Student: The site on bacterial ribosomal protein bL25 (an L25 domain-containing protein) mixes acidic and greasy side chains along its strands, with loops alongside. How does a nanobody cover the greasy parts without leaving charges stranded?

The target is: MTERVLTAWVRSCQEIGTRPSRRLRRQGFIPAVVYGKSVPNGNLPIKLDASEVRKVLGPTIPELKIPVRLRVHMGDDVLEFDTVLQEVQWDPMRLDYRHLDFFVPAIAEEKAQPEELAPAA

The starting nanobody is: QVQLVESGGGLVQTGGSLRLSCAASGRTDIINVTGWFRQAPGKEREFVSSIHLSSGTTFYANSVKGRFTISRDNAKNTVYLQMNSLKAEDTAVYYCAASLGYDVTKRRESEWNYWGQGTQVTVSS

A model of the two together, with the target as the first chain:
């Protein structure tokens, strides 16, 4: 079975923004985001190796909503997400990926976060 | 109110495998994240792995990545920890824990709402 798996690393606060994103791309990375209710703070800025992205997603813009499994390094620890490729920002002048959006769908409807079980339990 | 019951512990040789189960009962509709901790003799309870039940998002401590796999069967309200390539340092009481929050990356005991009573895993050389 062939599965699309990409490795990523959480971006530090110094790696977020327009100028740091240009630097990341010069260093061979693609800035990206993972989002969904199960994602820390709902939104997690990451970076991926550009050559791996081209190998896994192809040298041309892939179809959206394709499944991609992300293995995200958070320091020495690992988060794994089952995502769909929600959005691709492409640079037509350079024929390369500029930014990727990965969405983590819920398999079942997300439960409301209950307030009835106060910490005293 | 939520009850968690672990099972599947035992004695195994280095390199072996065990699968732990954590069955949840009671108000399981309020639980979003289930995880595993372990406590070796004389040590503090340490985080092992966690899973967000509705999305399948998982988190692994460095010490177990690549060897342990957490999974869930929502129809049975059960979470599993498949432990492969077991080492002597994996010997511990393993505890199942459940959280009302969505964040799988919470590693501290105080951030978890419900606990099981533990199951012993012993890895002999």
């Amino acid at each position: 079975m062939t599965e699309r798996v990409l490795t990523a690393w959480v971006r530090s606060c110094q790696e977020i923004g327009t100028r740091p994103s240009r630097r990341l791309r010069r260093q061979g990375f693609i800035p990206a985001v993972v989002y969904g209710k199960s994602v820390p703070n709902g939104n997690l800025p990451i970076k991926l190796d550009a050559s791996e992205v081209r190998k896994v997603l192809g040298p041309t813009i892939p179809e959206l909503k394709i499944p991609v499994r992300l293995r995200v390094h958070m320091g020495d620890d690992v988060l794994e997400f089952d995502t769909v490729l929600q959005e691709v920002q492409w640079d037509p002048m350079r024929l390369d990926y500029r930014h990727l959006d990965f969405f983590v769908p819920a398999i079942a409807e997300e439960k409301a976060q209950p307030e009835e079980l106060a910490p005293a339990a | 109110q939520v009850q968690l019951v672990e099972s599947g512990g035992g004695l195994v040789q280095t390199g072996g495998s065990l699968r732990l189960s954590c069955a949840a009962s009671g108000r399981t509709d309020i639980i979003n994240v289930t995880g595993w901790f372990r406590q070796a003799p004389g040590k503090e309870r340490e985080f092992v792995s966690s899973i967000h039940l509705s999305s399948g998002t998982t988190f692994y401590a460095n010490s177990v990545k690549g060897r342990f796999t957490i999974s869930r069967d929502n129809a049975k309200n059960t979470v599993y920890l498949q432990m492969n390539s077991l080492k002597a340092e994996d010997t511990a009481v393993y505890y199942c824990a459940a959280s009302l929050g969505y964040d799988v990356t919470k590693r501290r005991e105080s951030e978890w709402n419900y606990w099981g009573q533990g199951t012993q895993v012993t890895v002999s050389s």

Tutor: We can compare mutants with the best design so far, the incumbent. Every structure and outcome here is a computed view of the interface, and none is a laboratory measurement. Numbering is sequential along each chain rather than by an antibody scheme.

Student: What does threonine 34 to isoleucine do in the binder's CDR1?

Tutor: It is predicted to stabilize the complex, and this mutant becomes the incumbent. Neither side chain makes a lasting contact with the target, so the contacts don't explain the gain. Better packing within the nanobody is one possibility.

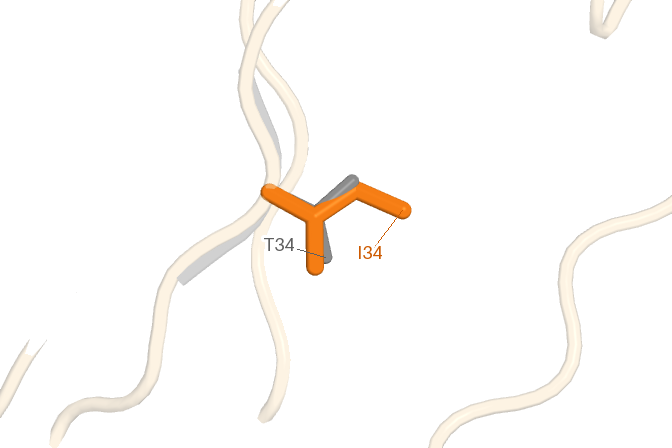
Threonine 34 to isoleucine, with the old side chain gray and the new one orange; target residues, blue in close-ups, are too distant to appear here. Throughout, dashed lines are the polar contacts of just the one model drawn; some don't hold up in repeat predictions, and the text doesn't count them.

Student: And asparagine 32 to lysine, in the same loop?

Tutor: The prediction is a large destabilization, so the incumbent stays. Binder Asn32 has no steady partner on the target, yet with lysine the nanobody cannot be placed reliably. Asparagine may help shape CDR1, though the contacts give no explanation.

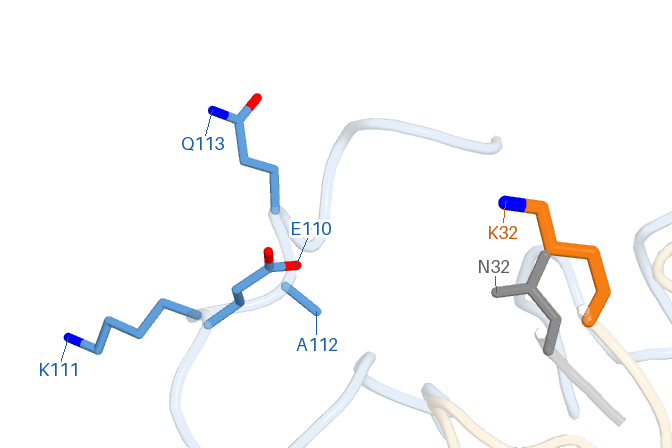
Asparagine 32 to lysine, with target Glu110, Lys111, Ala112 and Gln113.

Student: In CDR2, what about serine 55 to isoleucine with threonine 57 to aspartate?

Tutor: Together they are predicted to destabilize the complex severely, and both are dropped. Binder Ser55 and Thr57 each hydrogen-bond to target Ser38, and Thr57 also rests against target Phe81. The mutant has no trustworthy pose. Isoleucine removes a hydroxyl, and aspartate would put a charge beside an aromatic ring; either could be responsible.

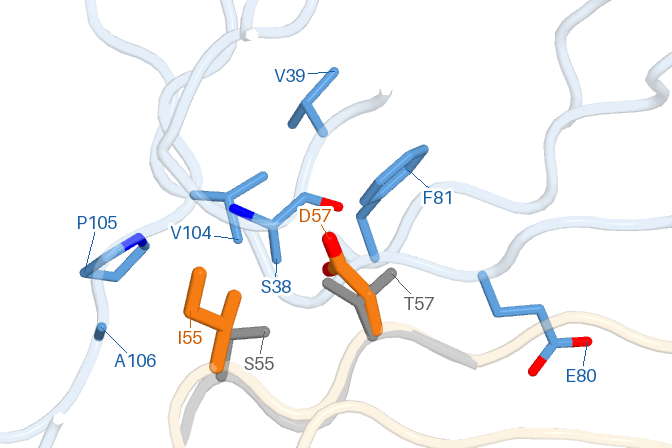
Serine 55 to isoleucine and threonine 57 to aspartate, laid onto the earlier pose near target Ser38, Phe81 and Val104.

Student: Suppose we change serine 54 to glycine and threonine 58 to histidine.

Tutor: A much less stable complex is predicted, and neither mutation is kept. In the incumbent, these CDR2 residues bond backbone to backbone with the target, Ser54 with its Ile107 and Thr58 with its Glu80. Such bonds can survive a side-chain swap, but the mutant's placement is uncertain, perhaps because the loop's preferred shape changes.

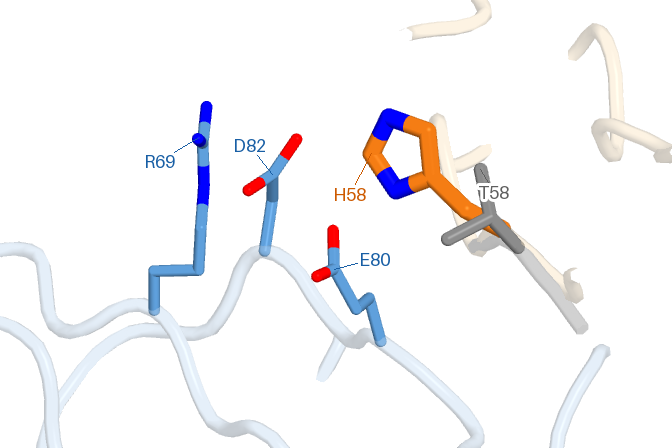
Threonine 58 to histidine, with target Arg69, Glu80 and Asp82.

Student: How does threonine 57 to valine fare alone?

Tutor: It is predicted to destabilize the complex greatly, so threonine stays. Valine has nearly the same shape and could in principle still lie against target Phe81, but it lacks the hydroxyl that bonds to target Ser38. No dependable pose emerges, which suggests that this hydroxyl matters.

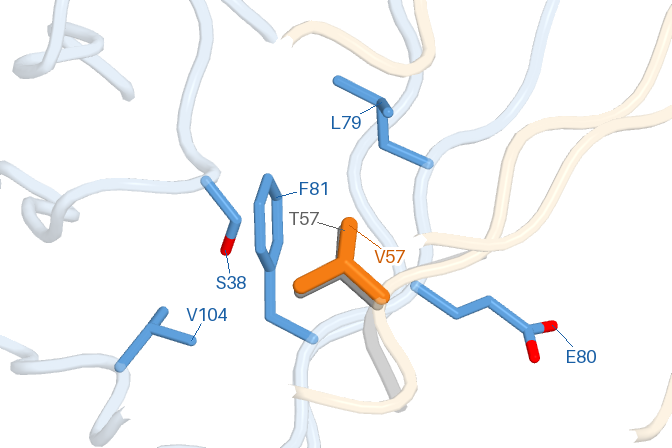
Threonine 57 to valine, with target Ser38, Leu79 and Phe81.

Student: What about serine 55 to tyrosine with arginine 107 to glycine?

Tutor: Predicted stability falls sharply, and the incumbent holds. The binder gives up both the small Ser55 side chain that bonds to target Ser38 and the CDR3 arginine that forms a salt bridge with target Asp77. Crowding by tyrosine or the lost charge could explain why the mutant finds no convincing position.

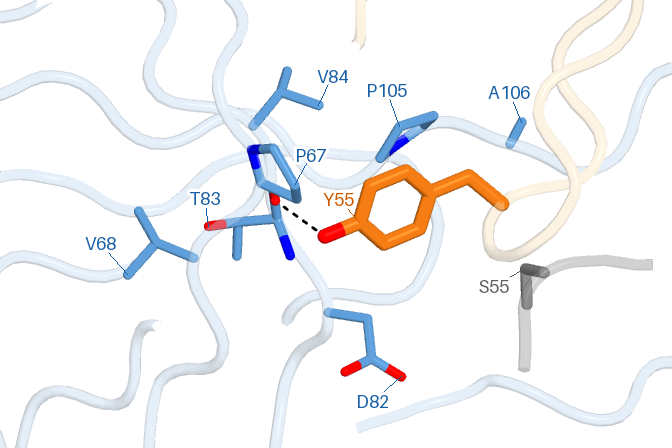
Serine 55 to tyrosine, with target residues including Asp82, Pro105 and Ala106.

Student: And threonine 57 to asparagine with arginine 107 to tryptophan?

Tutor: This pair is also predicted to be strongly destabilizing and is set aside. Asparagine is polar, but may not reproduce threonine's fit between target Ser38 and Phe81. Tryptophan cannot form a salt bridge with target Asp77. With two mutations and no reliable pose, the blame can't be divided.

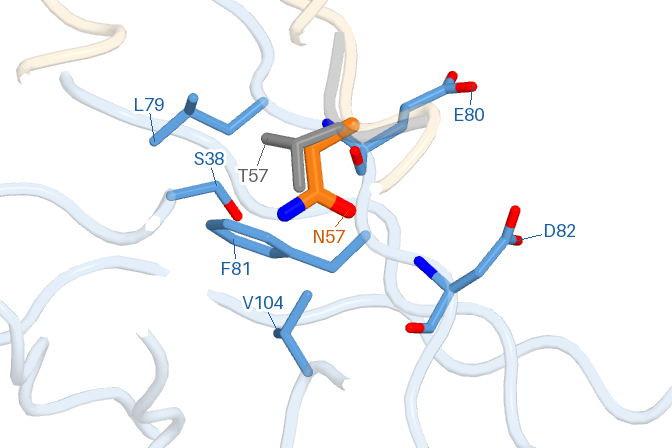
Threonine 57 to asparagine, laid onto the earlier pose near target Ser38, Leu79 and Phe81.

Student: Within CDR3, what comes of threonine 105 to tryptophan plus asparagine 113 to threonine?

Tutor: They bring a large predicted destabilization, so neither carries forward. Binder Thr105 sits against target Met74 and Leu79, while binder Asn113 has no regular contact. A greasy patch can welcome an indole ring only if there is room. This one may be too tight, though the mutant's pose is too uncertain to tell.

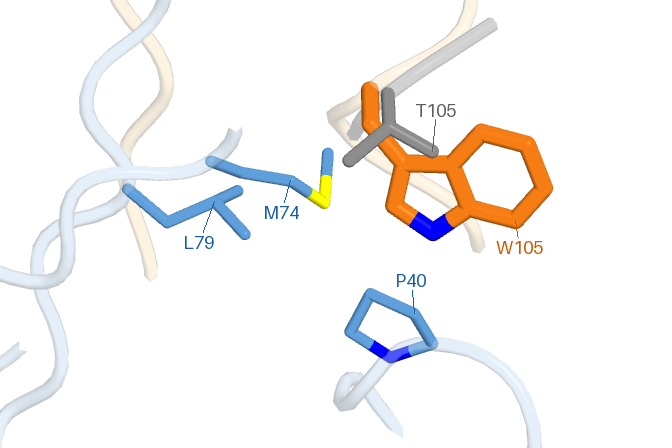
Threonine 105 to tryptophan, with target Pro40, Met74 and Leu79.

Student: What does serine 54 to glycine do by itself?

Tutor: It is predicted to destabilize the complex, and serine is retained. The backbone hydrogen bond to target Ile107 survives, so the cost may lie in glycine's flexibility, which makes a loop harder to hold in place. The loss is smaller than when histidine 58 accompanies it, suggesting that histidine adds harm in that pair.

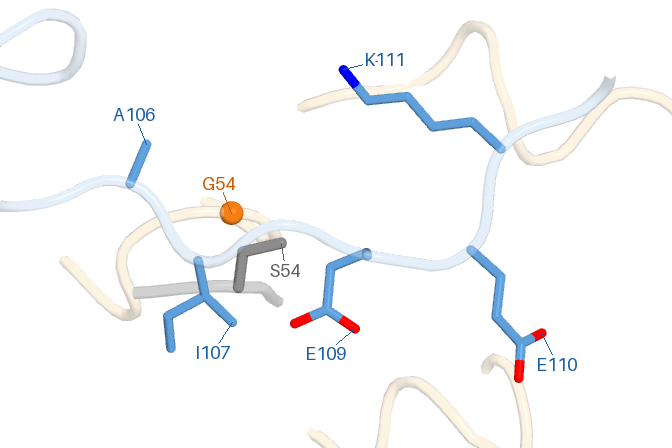
Serine 54 to glycine, with target Ala106, Ile107 and Glu110.

Student: How about asparagine 32 to phenylalanine with asparagine 113 to aspartate?

Tutor: The complex is predicted to be far less stable, leaving the incumbent unchanged. Neither binder asparagine touches the target consistently, and the mutant has no settled pose, so contacts offer no reason. Both mutants that replace Asn32 fare badly, which hints at a structural role.

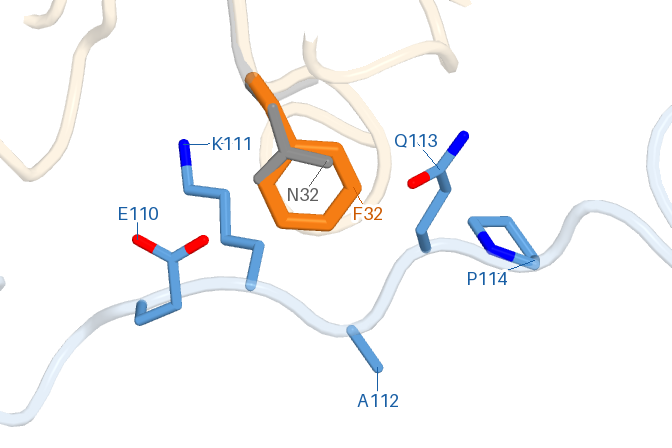
Asparagine 32 to phenylalanine, laid onto the earlier pose beside target residues Glu110 through Pro114.

Student: Back in CDR2, what about serine 54 to leucine with threonine 58 to arginine?

Tutor: These are predicted to stabilize the complex greatly, and both join Ile34 in the new incumbent. Where Ser54 bonds to the backbone of target Ile107, Leu54 packs against that residue and bonds backbone to backbone with target Ala108. Arg58 keeps the backbone bond to target Glu80, lies along that residue, and forms salt bridges with it and target Asp82. Those two acids plausibly outweigh repulsion from nearby target Arg69.

The pose also shifts: binder Ser55 gains a backbone bond with target Ala106, and binder Tyr60 stops packing against Glu80. Both mutations add contacts, so neither gets sole credit.

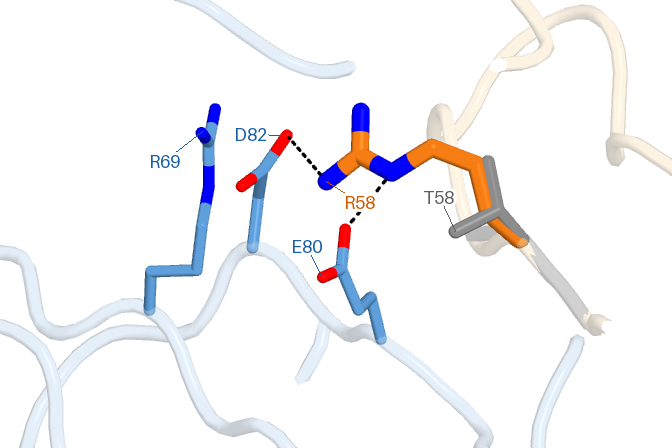
Threonine 58 to arginine, with the old binder laid onto the new pose near target Arg69, Glu80 and Asp82.

Student: What happens with leucine 53 to alanine and arginine 107 to tryptophan?

Tutor: A steep loss of stability is predicted, so both are discarded. In CDR2, Leu53 has no persistent target contact, and alanine only grazes target Lys111. Trp107 finds nothing to replace the salt bridge to target Asp77. The pose moves, and binder Leu54 and Ser55 lose their backbone bonds to target Ala108 and Ala106. Arg107 looks valuable, although each mutant lacking it carries a second mutation.

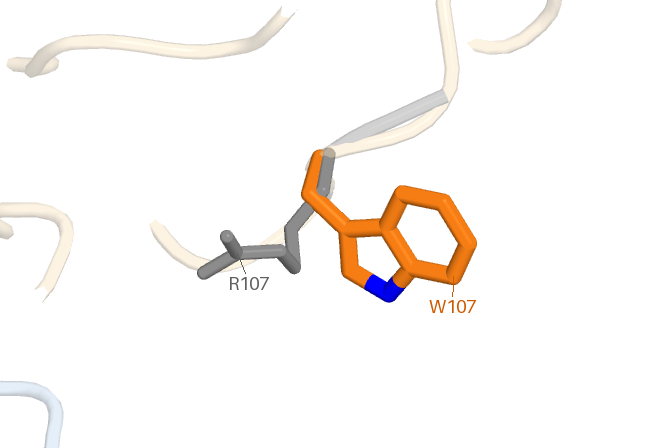
Arginine 107 to tryptophan, with the old binder laid onto the new pose and no target residue near enough to draw.

Student: And isoleucine 34 to methionine with tyrosine 102 to aspartate?

Tutor: That combination is predicted to stabilize the complex and becomes the incumbent. Binder position 34 still makes no steady contact. In CDR3, Asp102 lies against target Lys37 just as tyrosine does, while binder Phe59 loses its contact with target Met74. A negative charge near lysine may help, but no salt bridge appears, and methionine could instead be acting within the nanobody.

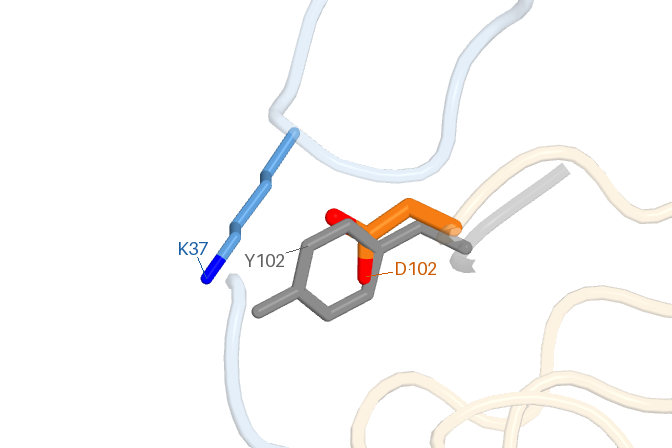
Tyrosine 102 to aspartate, beside target Lys37.

Student: What does serine 55 to asparagine do?

Tutor: In the prediction it destabilizes the complex, so serine remains. Asparagine keeps a hydrogen bond to target Ser38 and adds packing against target Val104, but the backbone bond to target Ala106 disappears. The larger side chain may keep the two backbones apart.

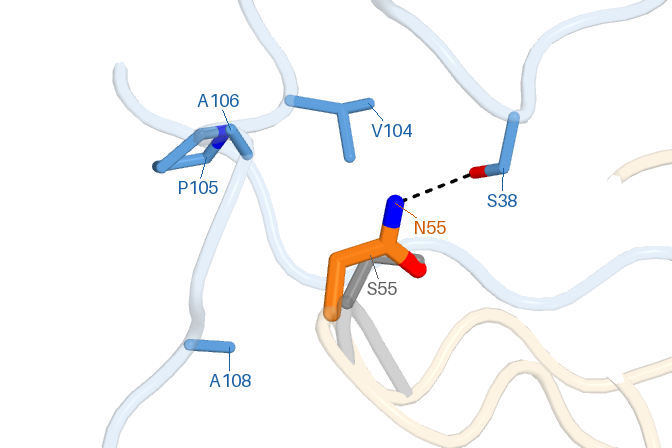
Serine 55 to asparagine, with target Ser38, Val104 and Ala106.

Student: What about phenylalanine 59 to aspartate with aspartate 102 to leucine?

Tutor: Heavy destabilization is predicted, and the incumbent stands. In CDR2, Phe59 covers target Asp77, Val78 and Leu79; aspartate would remove that cover and bring like charges together. Binder Leu102 would also take away the negative charge beside target Lys37. Both explanations are inferences, since the mutant can't be positioned with confidence.

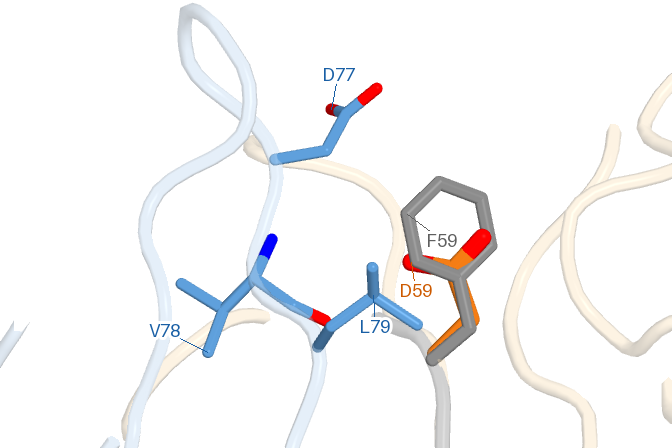
Phenylalanine 59 to aspartate, laid onto the earlier pose beside target Asp77, Val78 and Leu79.

Student: Which design comes out best overall?

Tutor: The one carrying threonine 34 to methionine, serine 54 to leucine, threonine 58 to arginine and tyrosine 102 to aspartate. Its complex is predicted to be far more stable than the starting one, and its interface is modelled with confidence.

Its sequence is: QVQLVESGGGLVQTGGSLRLSCAASGRTDIINVMGWFRQAPGKEREFVSSIHLLSGTRFYANSVKGRFTISRDNAKNTVYLQMNSLKAEDTAVYYCAASLGDDVTKRRESEWNYWGQGTQVTVSS

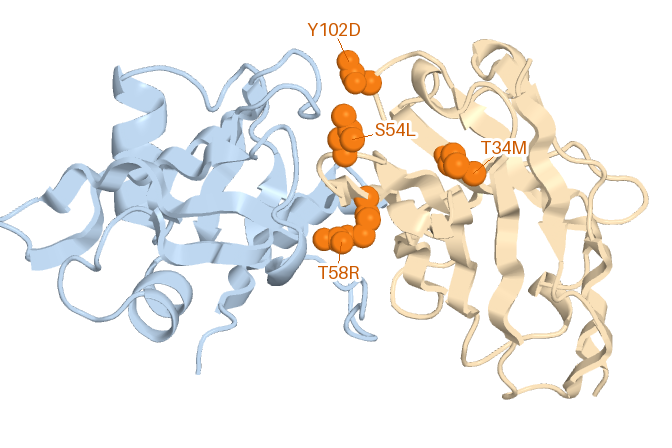
The whole final complex, with the target pale blue, the binder pale orange and side chains that differ from the start as orange spheres.

Student: So what does this target want from a binder?

Tutor: The predictions favor an interface carried by CDR2 and the adjoining framework. Binder Arg58 and Tyr60 pair their backbones with target Glu80 and Val78, and binder Leu54 and Ser55 do so with target Ala108 and Ala106. Framework Asn62 and Lys65 extend the contact around target Asp76.

For binder side chains, they favor leucine at 54 together with arginine at 58, which reaches target Glu80 and Asp82. They favor small hydroxyl residues at 55 and 57 for target Ser38. On evidence from paired mutations only, they also favor keeping Phe59 and a compact Thr105 against target Leu79, keeping Arg107 opposite target Asp77, and combining Met34 with Asp102.

They argue against glycine at 54, bulk at 55, losing the hydroxyl at 57 and, less certainly, acids at 57 or 59. They also discourage replacing binder Asn32, even though it makes no steady contact with the target.